Fitting a nanobody to a helical site on a DUF4254 protein

An aspartate on a helix of the target, a DUF4254 domain-containing protein from Gemmatimonadota, is cradled in hydrogen bonds by the CDR2 loop of the starting nanobody. All structures here are models, and every effect on binding is a computed estimate that no experiment has tested.

Target sequence: MAETVGSLADKLSIVELKIYHMQEQADRADADAEFRARCLDRLSVLRAQRDDLAEELTTLLADVASGRVVPKVYRQFKMYNDPQYRAPS

Starting nanobody: QVQLQESGGGLVQPGGSLRLSCIASGRTSGLLAMGWFRQVPGKERTFVSGIGLGLGSTYYVNSVKGRFTISRDRAKNTVYLQMNSLKPEDTAVYYCAAHSFSERKTYWGQGTQVTVSS

Backbone model:
């Protein structure tokens, strides 16, 4: 499925939920070094996923602002210029 | 402050169904996501399913995909986990969690036991 601004924002929020949970696990006073190391490895993966989603959202927002993508929620009635005037550069 | 209250756990046979509920109360306007984690005694608590509180996009760990459905009732500040085709490996304490971006904090419920056994 194609992503929307809302779906990416939802994905980011759920990844944040996972990150905060894993950080709490890593910070447990009863965590031994091996458990803490596993948590940190998982955190590095989750943070990379968050960064990728944030980049994807940033790109989508730029595409929406430029008119290259028309948001599902906001149907713009031909705010673009007539195509016969605009040649691809 | 956000308070989370789970309900709906119980004992069920393999192949059975349960529906978990989680009611959020307090200062809930800052919550951006809610979800379910589960913990088997002696093991770490793990993610099961989440729902974004914007559009209601849903996410599932692979082991429950197709069997569990997360949903919400925005008016009641309640999130549900419909668990179908339950297996013995689904036995765990299920915890509701909610994430507040503005507070940079995750809130947890007290948990509800789900036991799948013949």
């Amino acid at each position: 499925m194609a992503e929307t601004v809302g779906s990416l924002a939802d994905k980011l929020s759920i990844v944040e939920l996972k990150i905060y949970h894993m950080q709490e696990q890593a910070d447990r006073a009863d965590a031994d070094a091996e458990f803490r190391a596993r948590c940190l490895d998982r955190l590095s993966v989750l943070r990379a996923q968050r960064d990728d989603l944030a980049e994807e959202l940033t790109t989508l927002l730029a595409d929406v602002a430029s008119g290259r993508v028309v948001p599902k929620v906001y149907r713009q009635f031909k705010m673009y210029n007539d195509p016969q005037y605009r040649a691809p550069s | 402050q956000v308070q989370l209250q789970e309900s709906g756990g119980g004992l069920v046979q393999p192949g059975g169904s349960l529906r978990l509920s989680c009611i959020a109360s307090g200062r809930t306007s800052g919550l951006l996501a809610m979800g379910w984690f589960r913990q088997v005694p002696g093991k770490e608590r793990t993610f099961v399913s989440g729902i974004g509180l914007g559009l209601g996009s849903t996410y599932y760990v692979n082991s429950v995909k197709g069997r569990f459905t997360i949903s919400r009732d925005r008016a009641k500040n309640t999130v549900y986990l419909q668990m179908n085709s339950l297996k013995p490996e689904d036995t765990a304490v299920y915890y509701c969690a909610a994430h507040s971006f503005s507070e940079r904090k995750t809130y947890w419920g007290q948990g509800t036991q789900v036991t799948v056994s013949s």

Residues are numbered sequentially along each chain, without an antibody numbering scheme. The aspartate is target Asp10, held by binder residues Gly54 to Ser57. Farther along the helix, target Ile14, Leu17 and His21 form a stripe that meets the binder's Ala33, Phe37 and Phe47, while target Glu16 and Tyr20 face CDR3. Every mutation is made in the binder, on the best design so far.

Tyr59→Trp enlarges a CDR2 ring that rests on target Lys11 and Ile14. What it produces is tighter predicted binding, and the mutation is carried forward. Tryptophan keeps those partners and also reaches target Val15 and Leu53. The wider nonpolar contact may help in this setting, although extra contact alone does not guarantee a gain.

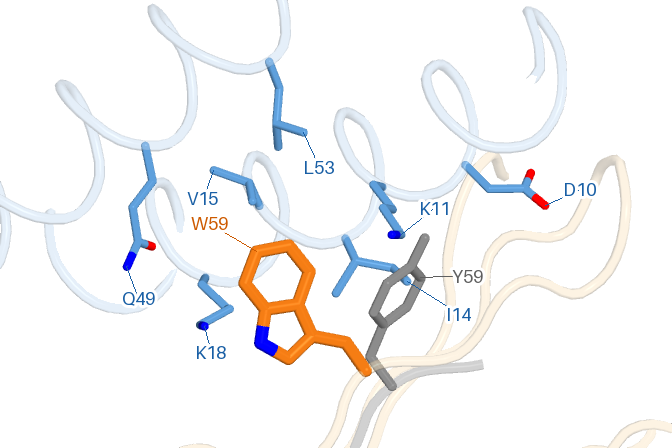
Tyr59→Trp, with the old side chain in gray, the new one in orange, and target residues including Lys11, Ile14, Val15 and Leu53 in blue. Here and below, any dashes link polar atoms that lie close in one sampled model; the description keeps to bonds found in a majority of the models.

Gly52→Tyr and Gly54→Lys are made together in CDR2, where Gly52 grazes target Asp10 and Ile14 and Gly54 has a backbone hydrogen bond with Asp10. This variant's predicted binding is far weaker than that of the best design so far. No reliable bound arrangement emerges. The loop may lack room for large side chains or need glycine's flexibility, but the effects of the two mutations cannot be separated.

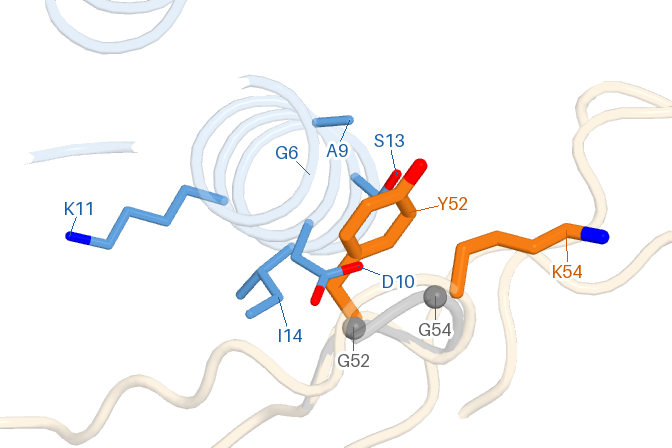
Gly52→Tyr and Gly54→Lys, overlaid on the earlier design's pose near target Asp10, Ser13 and Ile14.

Leu55→Ser shortens a CDR2 residue that lies against target Gly6 and shares a backbone hydrogen bond with Asp10. With serine in place, the binder is expected to bind about as well, and leucine stays. Both interactions survive, suggesting that neither requires a large nonpolar side chain.

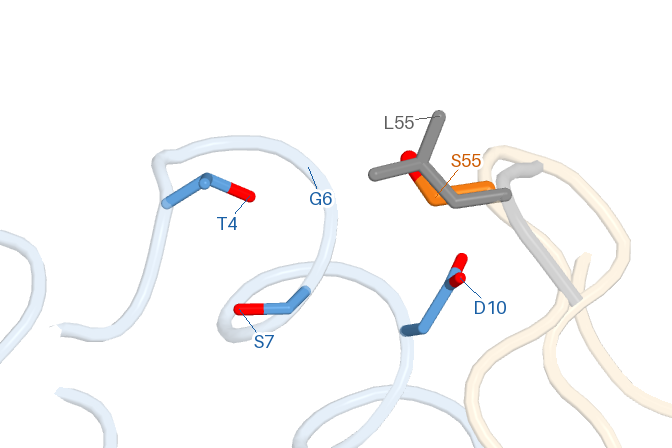
Leu55→Ser beside target Gly6, Ser7 and Asp10.

Gly56→Tyr adds a ring to the next residue, which also has a backbone hydrogen bond with target Asp10. The mutation disfavors binding in the model and is set aside. The bond persists, so the contacts do not explain the loss. Glycine tolerates backbone angles that strain other residues, and the turn may depend on that freedom.

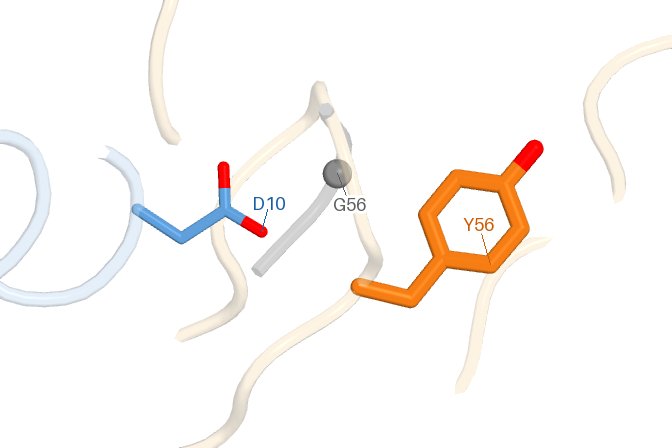
Gly56→Tyr beside target Asp10.

Gly52→Arg and Leu55→Lys bring positive charges into CDR2, replacing a glycine at the edge of target Asp10 and Ile14 and a leucine that meets target Gly6 and Asp10. What the pair produces is much weaker predicted binding, and it is dropped. The complex cannot be modeled with confidence. Opposite charges attract only usefully if they fit, and crowding at position 52 is one possible cause, though neither mutation is tested alone.

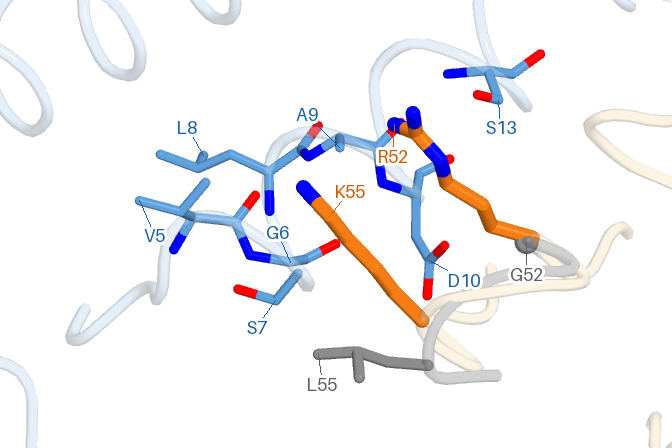
Gly52→Arg and Leu55→Lys, overlaid on the earlier design's pose near target Gly6, Ser7 and Asp10.

His99→Leu changes a CDR3 residue nestled against target Glu16, Leu17 and Tyr20. The variant's computed binding is stronger than that of the best design so far, and Leu99 is kept. Its partners are the same, so the gain may lie in chemistry: leucine suits the neighboring leucine and aromatic ring, and has no polar ring nitrogens to withdraw from water.

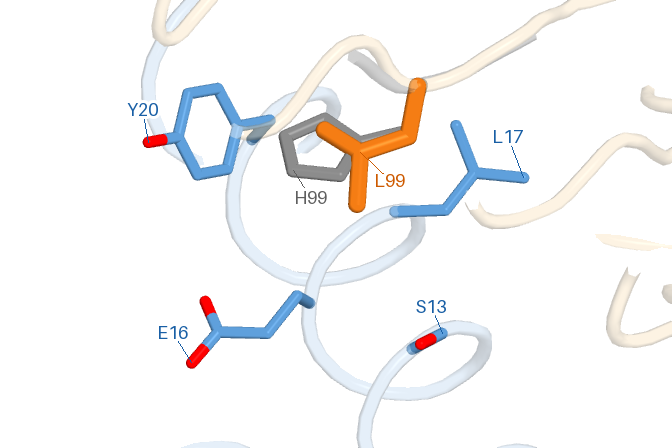
His99→Leu among target Glu16, Leu17 and Tyr20.

Arg104→Ile replaces a long CDR3 side chain that leans on target Tyr20. With isoleucine in place, the binder is predicted to bind far worse, so arginine remains. A backbone hydrogen bond with Tyr20 appears, but the packing is lost. A short, branched side chain probably cannot lie along the tyrosine as arginine does.

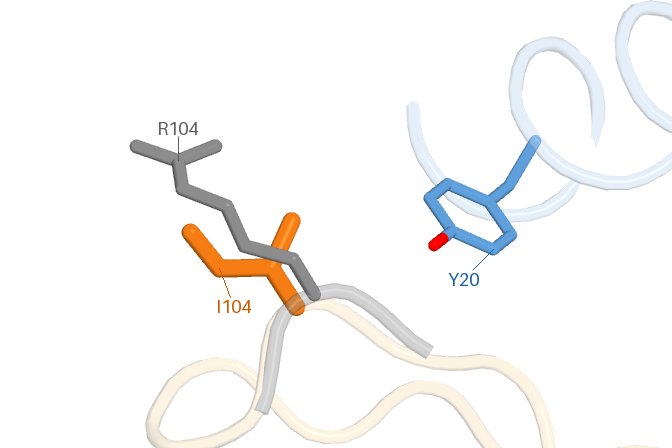
Arg104→Ile beside target Tyr20.

Gly50→Val adds a branched side chain in CDR2, where glycine only brushes target Ile14. The mutation strongly disfavors predicted binding and is discarded. It leaves no dependable model of the complex. The small glycine may be what lets the helix approach this face of the nanobody.

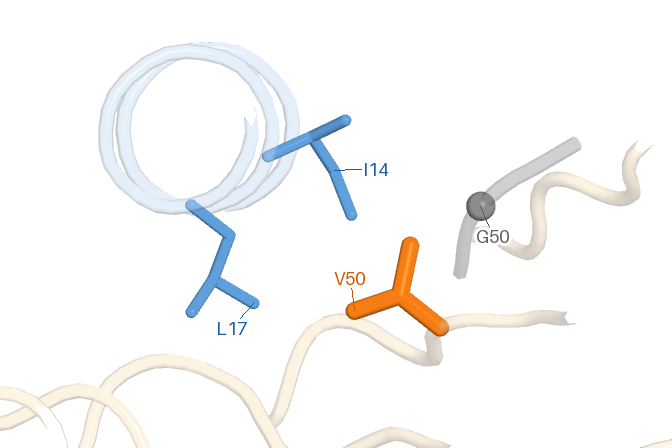
Gly50→Val near target Ile14 and Leu17.

Leu55→Ser is now made in the design carrying Leu99, with Leu55 still meeting target Gly6 and Asp10. What results is essentially unaltered predicted binding, and Leu55 is retained. Serine preserves the packing and the backbone bond, and binder Ser57 gains contact with target Ser7 to no evident benefit.

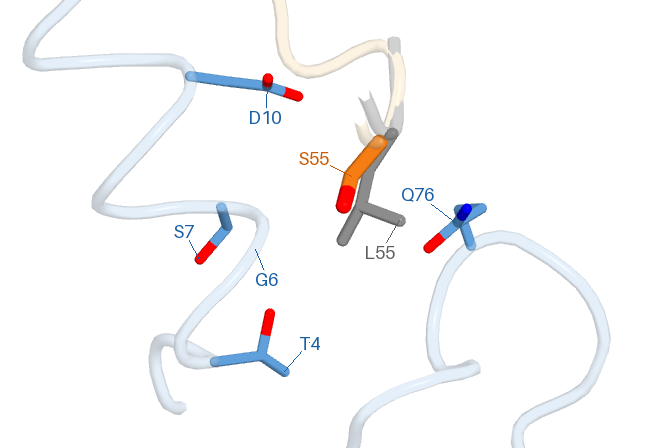
Leu55→Ser with target Thr4, Gly6, Ser7, Asp10 and Gln76.

Gly35→His puts a ring at a CDR1 position in faint contact with target Leu17. Modeled binding for this variant falls far below that of the best design so far, and glycine stays. The binder finds no well-defined placement, perhaps because a bulky polar group is forced against the helix's nonpolar stripe.

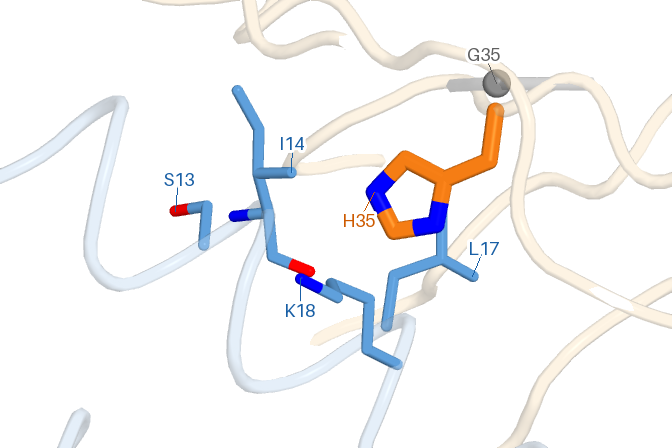
Gly35→His, overlaid on the earlier design's pose near target Ile14 and Leu17.

Leu32→Asp introduces a charge in CDR1, where leucine skims target Ser13. With aspartate in place, the binder is expected to bind better, and the mutation is adopted. Asp32 is just as marginal a partner for Ser13, but binder Phe101 now settles against target Glu16. The benefit may be indirect, through a shift in the neighboring CDR3 loop.

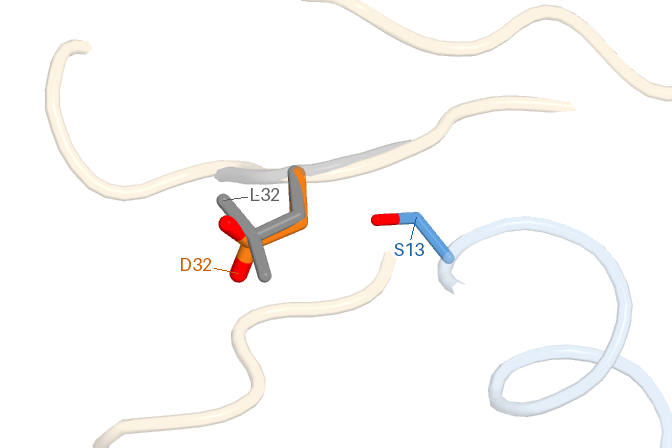
Leu32→Asp beside target Ser13.

Trp59→Tyr restores the original residue where tryptophan covers target Lys11, Ile14, Val15 and Leu53. The reversal has a roughly neutral influence on predicted binding, and Trp59 stays. Tyrosine gives up Val15 and Leu53, while binder Leu55 picks up target Ser7 and binder Leu99 picks up target Ser13. These adjustments may compensate, or tryptophan's reach may matter less in this background.

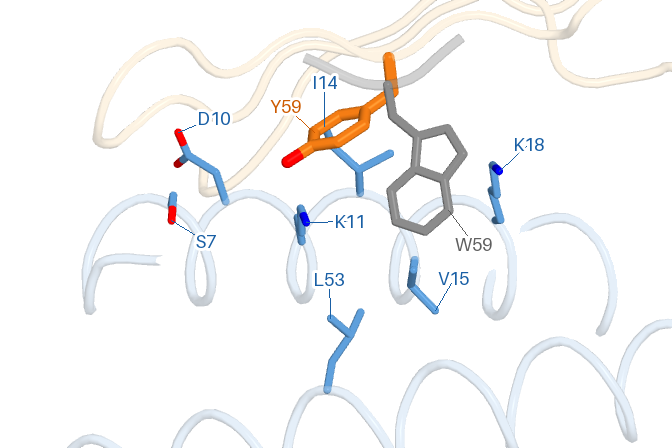
Trp59→Tyr among target Lys11, Ile14, Val15 and Leu53.

Thr106→Ile enlarges a CDR3 residue lying just within reach of target Leu17, Tyr20 and Glu24. What it yields is weaker computed binding, so threonine is kept. Yet isoleucine presses against those residues and target His21, and binder Arg45 regains a backbone hydrogen bond with His21 seen in the starting design. Crowding, or covering the charged Glu24 with hydrocarbon, may outweigh the added contact.

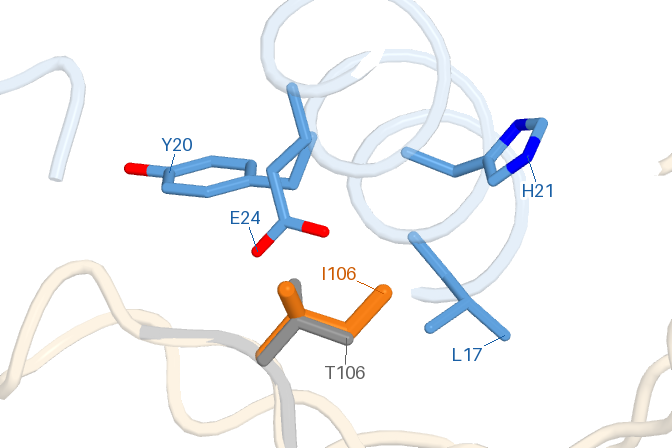
Thr106→Ile near target Leu17, Tyr20, His21 and Glu24, with the old binder overlaid on the new pose.

Ser57→His alters a CDR2 residue that sits against target Asp10 and bonds to it through both backbone and side chain. The variant's predicted binding is much weaker than that of the best design so far, and serine remains. Histidine keeps the backbone bond and touches Asp10 and target Lys11, but loses the side-chain bond. A compact hydroxyl probably fits beside the carboxylate better than a ring does, and the return of the backbone bond between binder Arg45 and target His21 does not make up the difference.

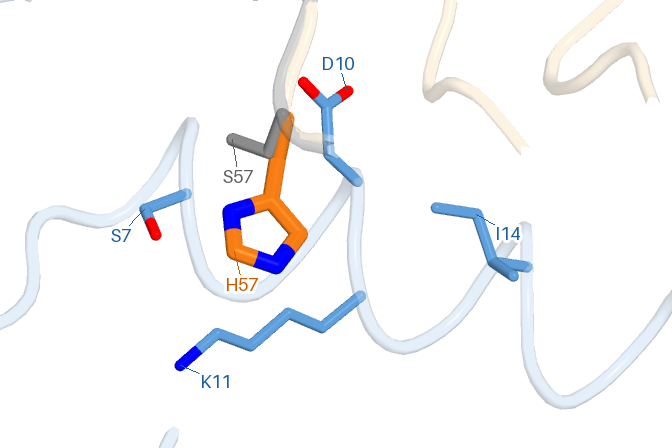
Ser57→His near target Asp10 and Lys11, with the old binder overlaid on the new pose.

Ala97→Ile adds bulk at the base of CDR3, where alanine makes glancing contact with target Leu17. With isoleucine there, the binder is predicted to bind far worse, and the mutation is rejected. No trustworthy binding geometry is found. As at binder positions 35 and 50, a small residue seems to leave space that the helix needs.

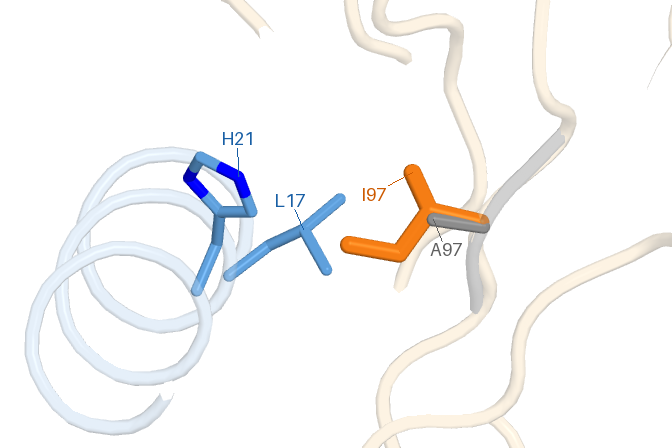
Ala97→Ile, overlaid on the earlier design's pose near target Leu17 and His21.

Leu55→Ile and Phe101→Leu come together, the first where CDR2 meets target Gly6 and Asp10, the second where CDR3 rests on target Glu16. The pair favors binding in the model, and both are carried forward. Ile55 keeps its contacts and adds target Ser7, Leu101 still meets Glu16, and binder Arg45 recovers its backbone bond with target His21. The binder may sit more snugly, but neither mutation can be credited alone.

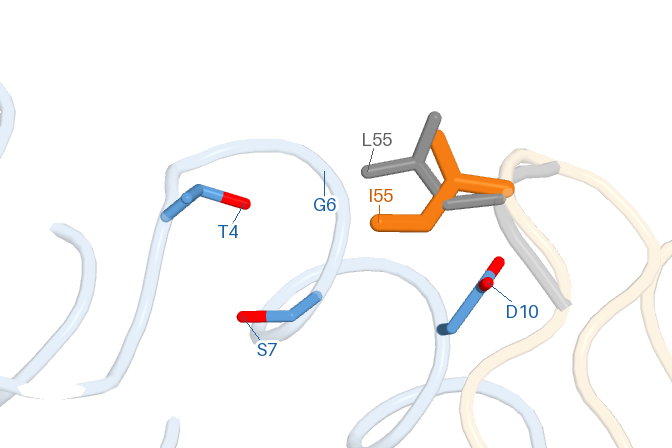
Leu55→Ile beside target Gly6, Ser7 and Asp10.

Trp59→Tyr is applied to this updated design, in which tryptophan still spans target Lys11, Ile14, Val15 and Leu53. What it produces is about the same predicted binding, and Trp59 is retained. Tyrosine touches only Ile14, and binder Ala33 and Phe47 lose their contact with that residue. The contacts do not explain why these losses cost so little.

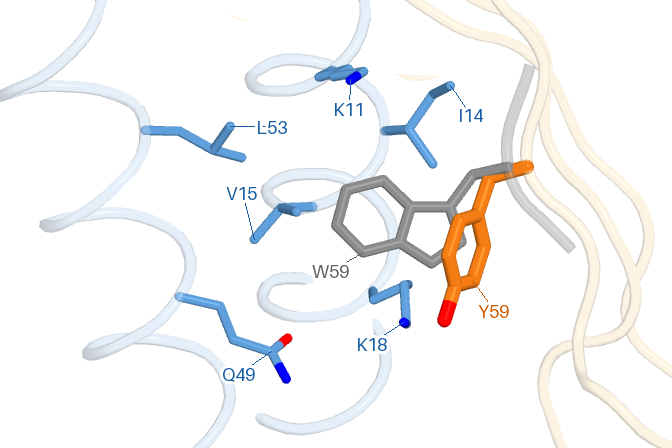
Trp59→Tyr with target Lys11, Ile14, Val15, Lys18 and Leu53.

Thr106→Ile is made in the same design, where threonine lightly borders target Leu17, Tyr20 and Glu24. This variant's expected binding is far weaker than that of the best design so far, and it is not kept. This time no convincing complex forms. Losses in both backgrounds suggest that the position suits the smaller, polar threonine.

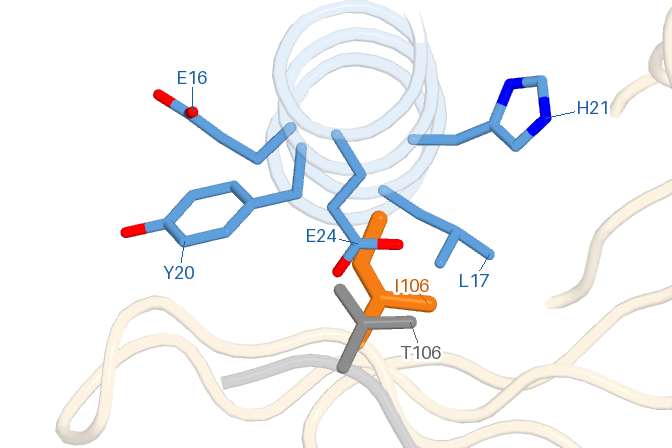
Thr106→Ile, overlaid on the earlier design's pose near target Leu17, Tyr20, His21 and Glu24.

Gly56→Asn places an amide on the CDR2 turn, at a glycine with a backbone hydrogen bond to target Asp10. The mutation strongly disfavors predicted binding, and glycine stays. The bond to Asp10 holds, but binder Arg45 loses a hydrogen bond to target His21 and binder Arg104 comes away from target Tyr20. Since tyrosine also fares worse here, a side chain may disturb the turn, in this case with effects across the interface.

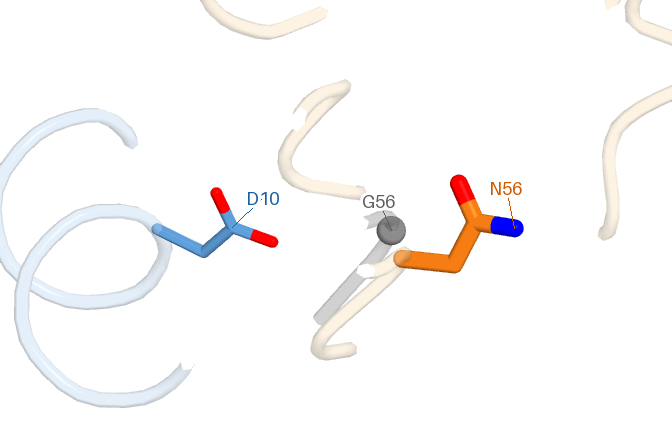
Gly56→Asn beside target Asp10.

The best design overall carries Leu32→Asp, Leu55→Ile, Tyr59→Trp, His99→Leu and Phe101→Leu. It is predicted to bind far better than the starting nanobody, and its interface is modeled with confidence.

Final nanobody: QVQLQESGGGLVQPGGSLRLSCIASGRTSGLDAMGWFRQVPGKERTFVSGIGLGIGSTWYVNSVKGRFTISRDRAKNTVYLQMNSLKPEDTAVYYCAALSLSERKTYWGQGTQVTVSS

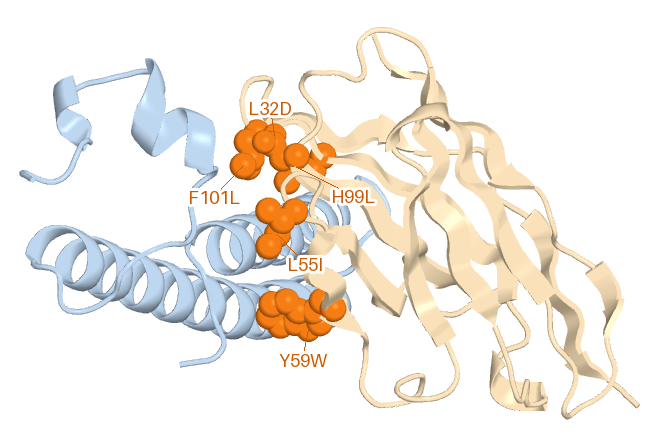
The whole final complex, with the target in pale blue, the binder in pale orange, and side chains that differ from the start as orange spheres.

The predictions favor a binder that holds target Asp10 with backbone hydrogen bonds from a compact CDR2 turn, keeping its glycines and Ser57. Serine's small size may count as much as its hydroxyl, since its side-chain bond is absent from the final model. Binder position 55 is more permissive, and position 59 accepts either tryptophan or tyrosine over target Ile14, with tryptophan ahead only in the starting background.

Along target Glu16, Leu17 and Tyr20, the models favor a nonpolar Leu99 and a long Arg104 in the binder. They also favor Asp32 at the periphery, and Ile55 with Leu101 as a pair. The binder's framework supplies much of the remaining interface, although no variant tests it: Phe37, Arg45 and Trp108 surround target His21, Phe47 covers target Ile14 and Lys18, and Glu44 forms a salt bridge with target Arg42.

The predictions disfavor added bulk at binder Gly35, Gly50 and Ala97, isoleucine at position 106, and the larger residues tried at Gly56, Ser57 and, in paired mutations, Gly52 and Gly54. Where a small binder residue faces target Ile14 or Leu17 and makes little contact, they favor leaving it small.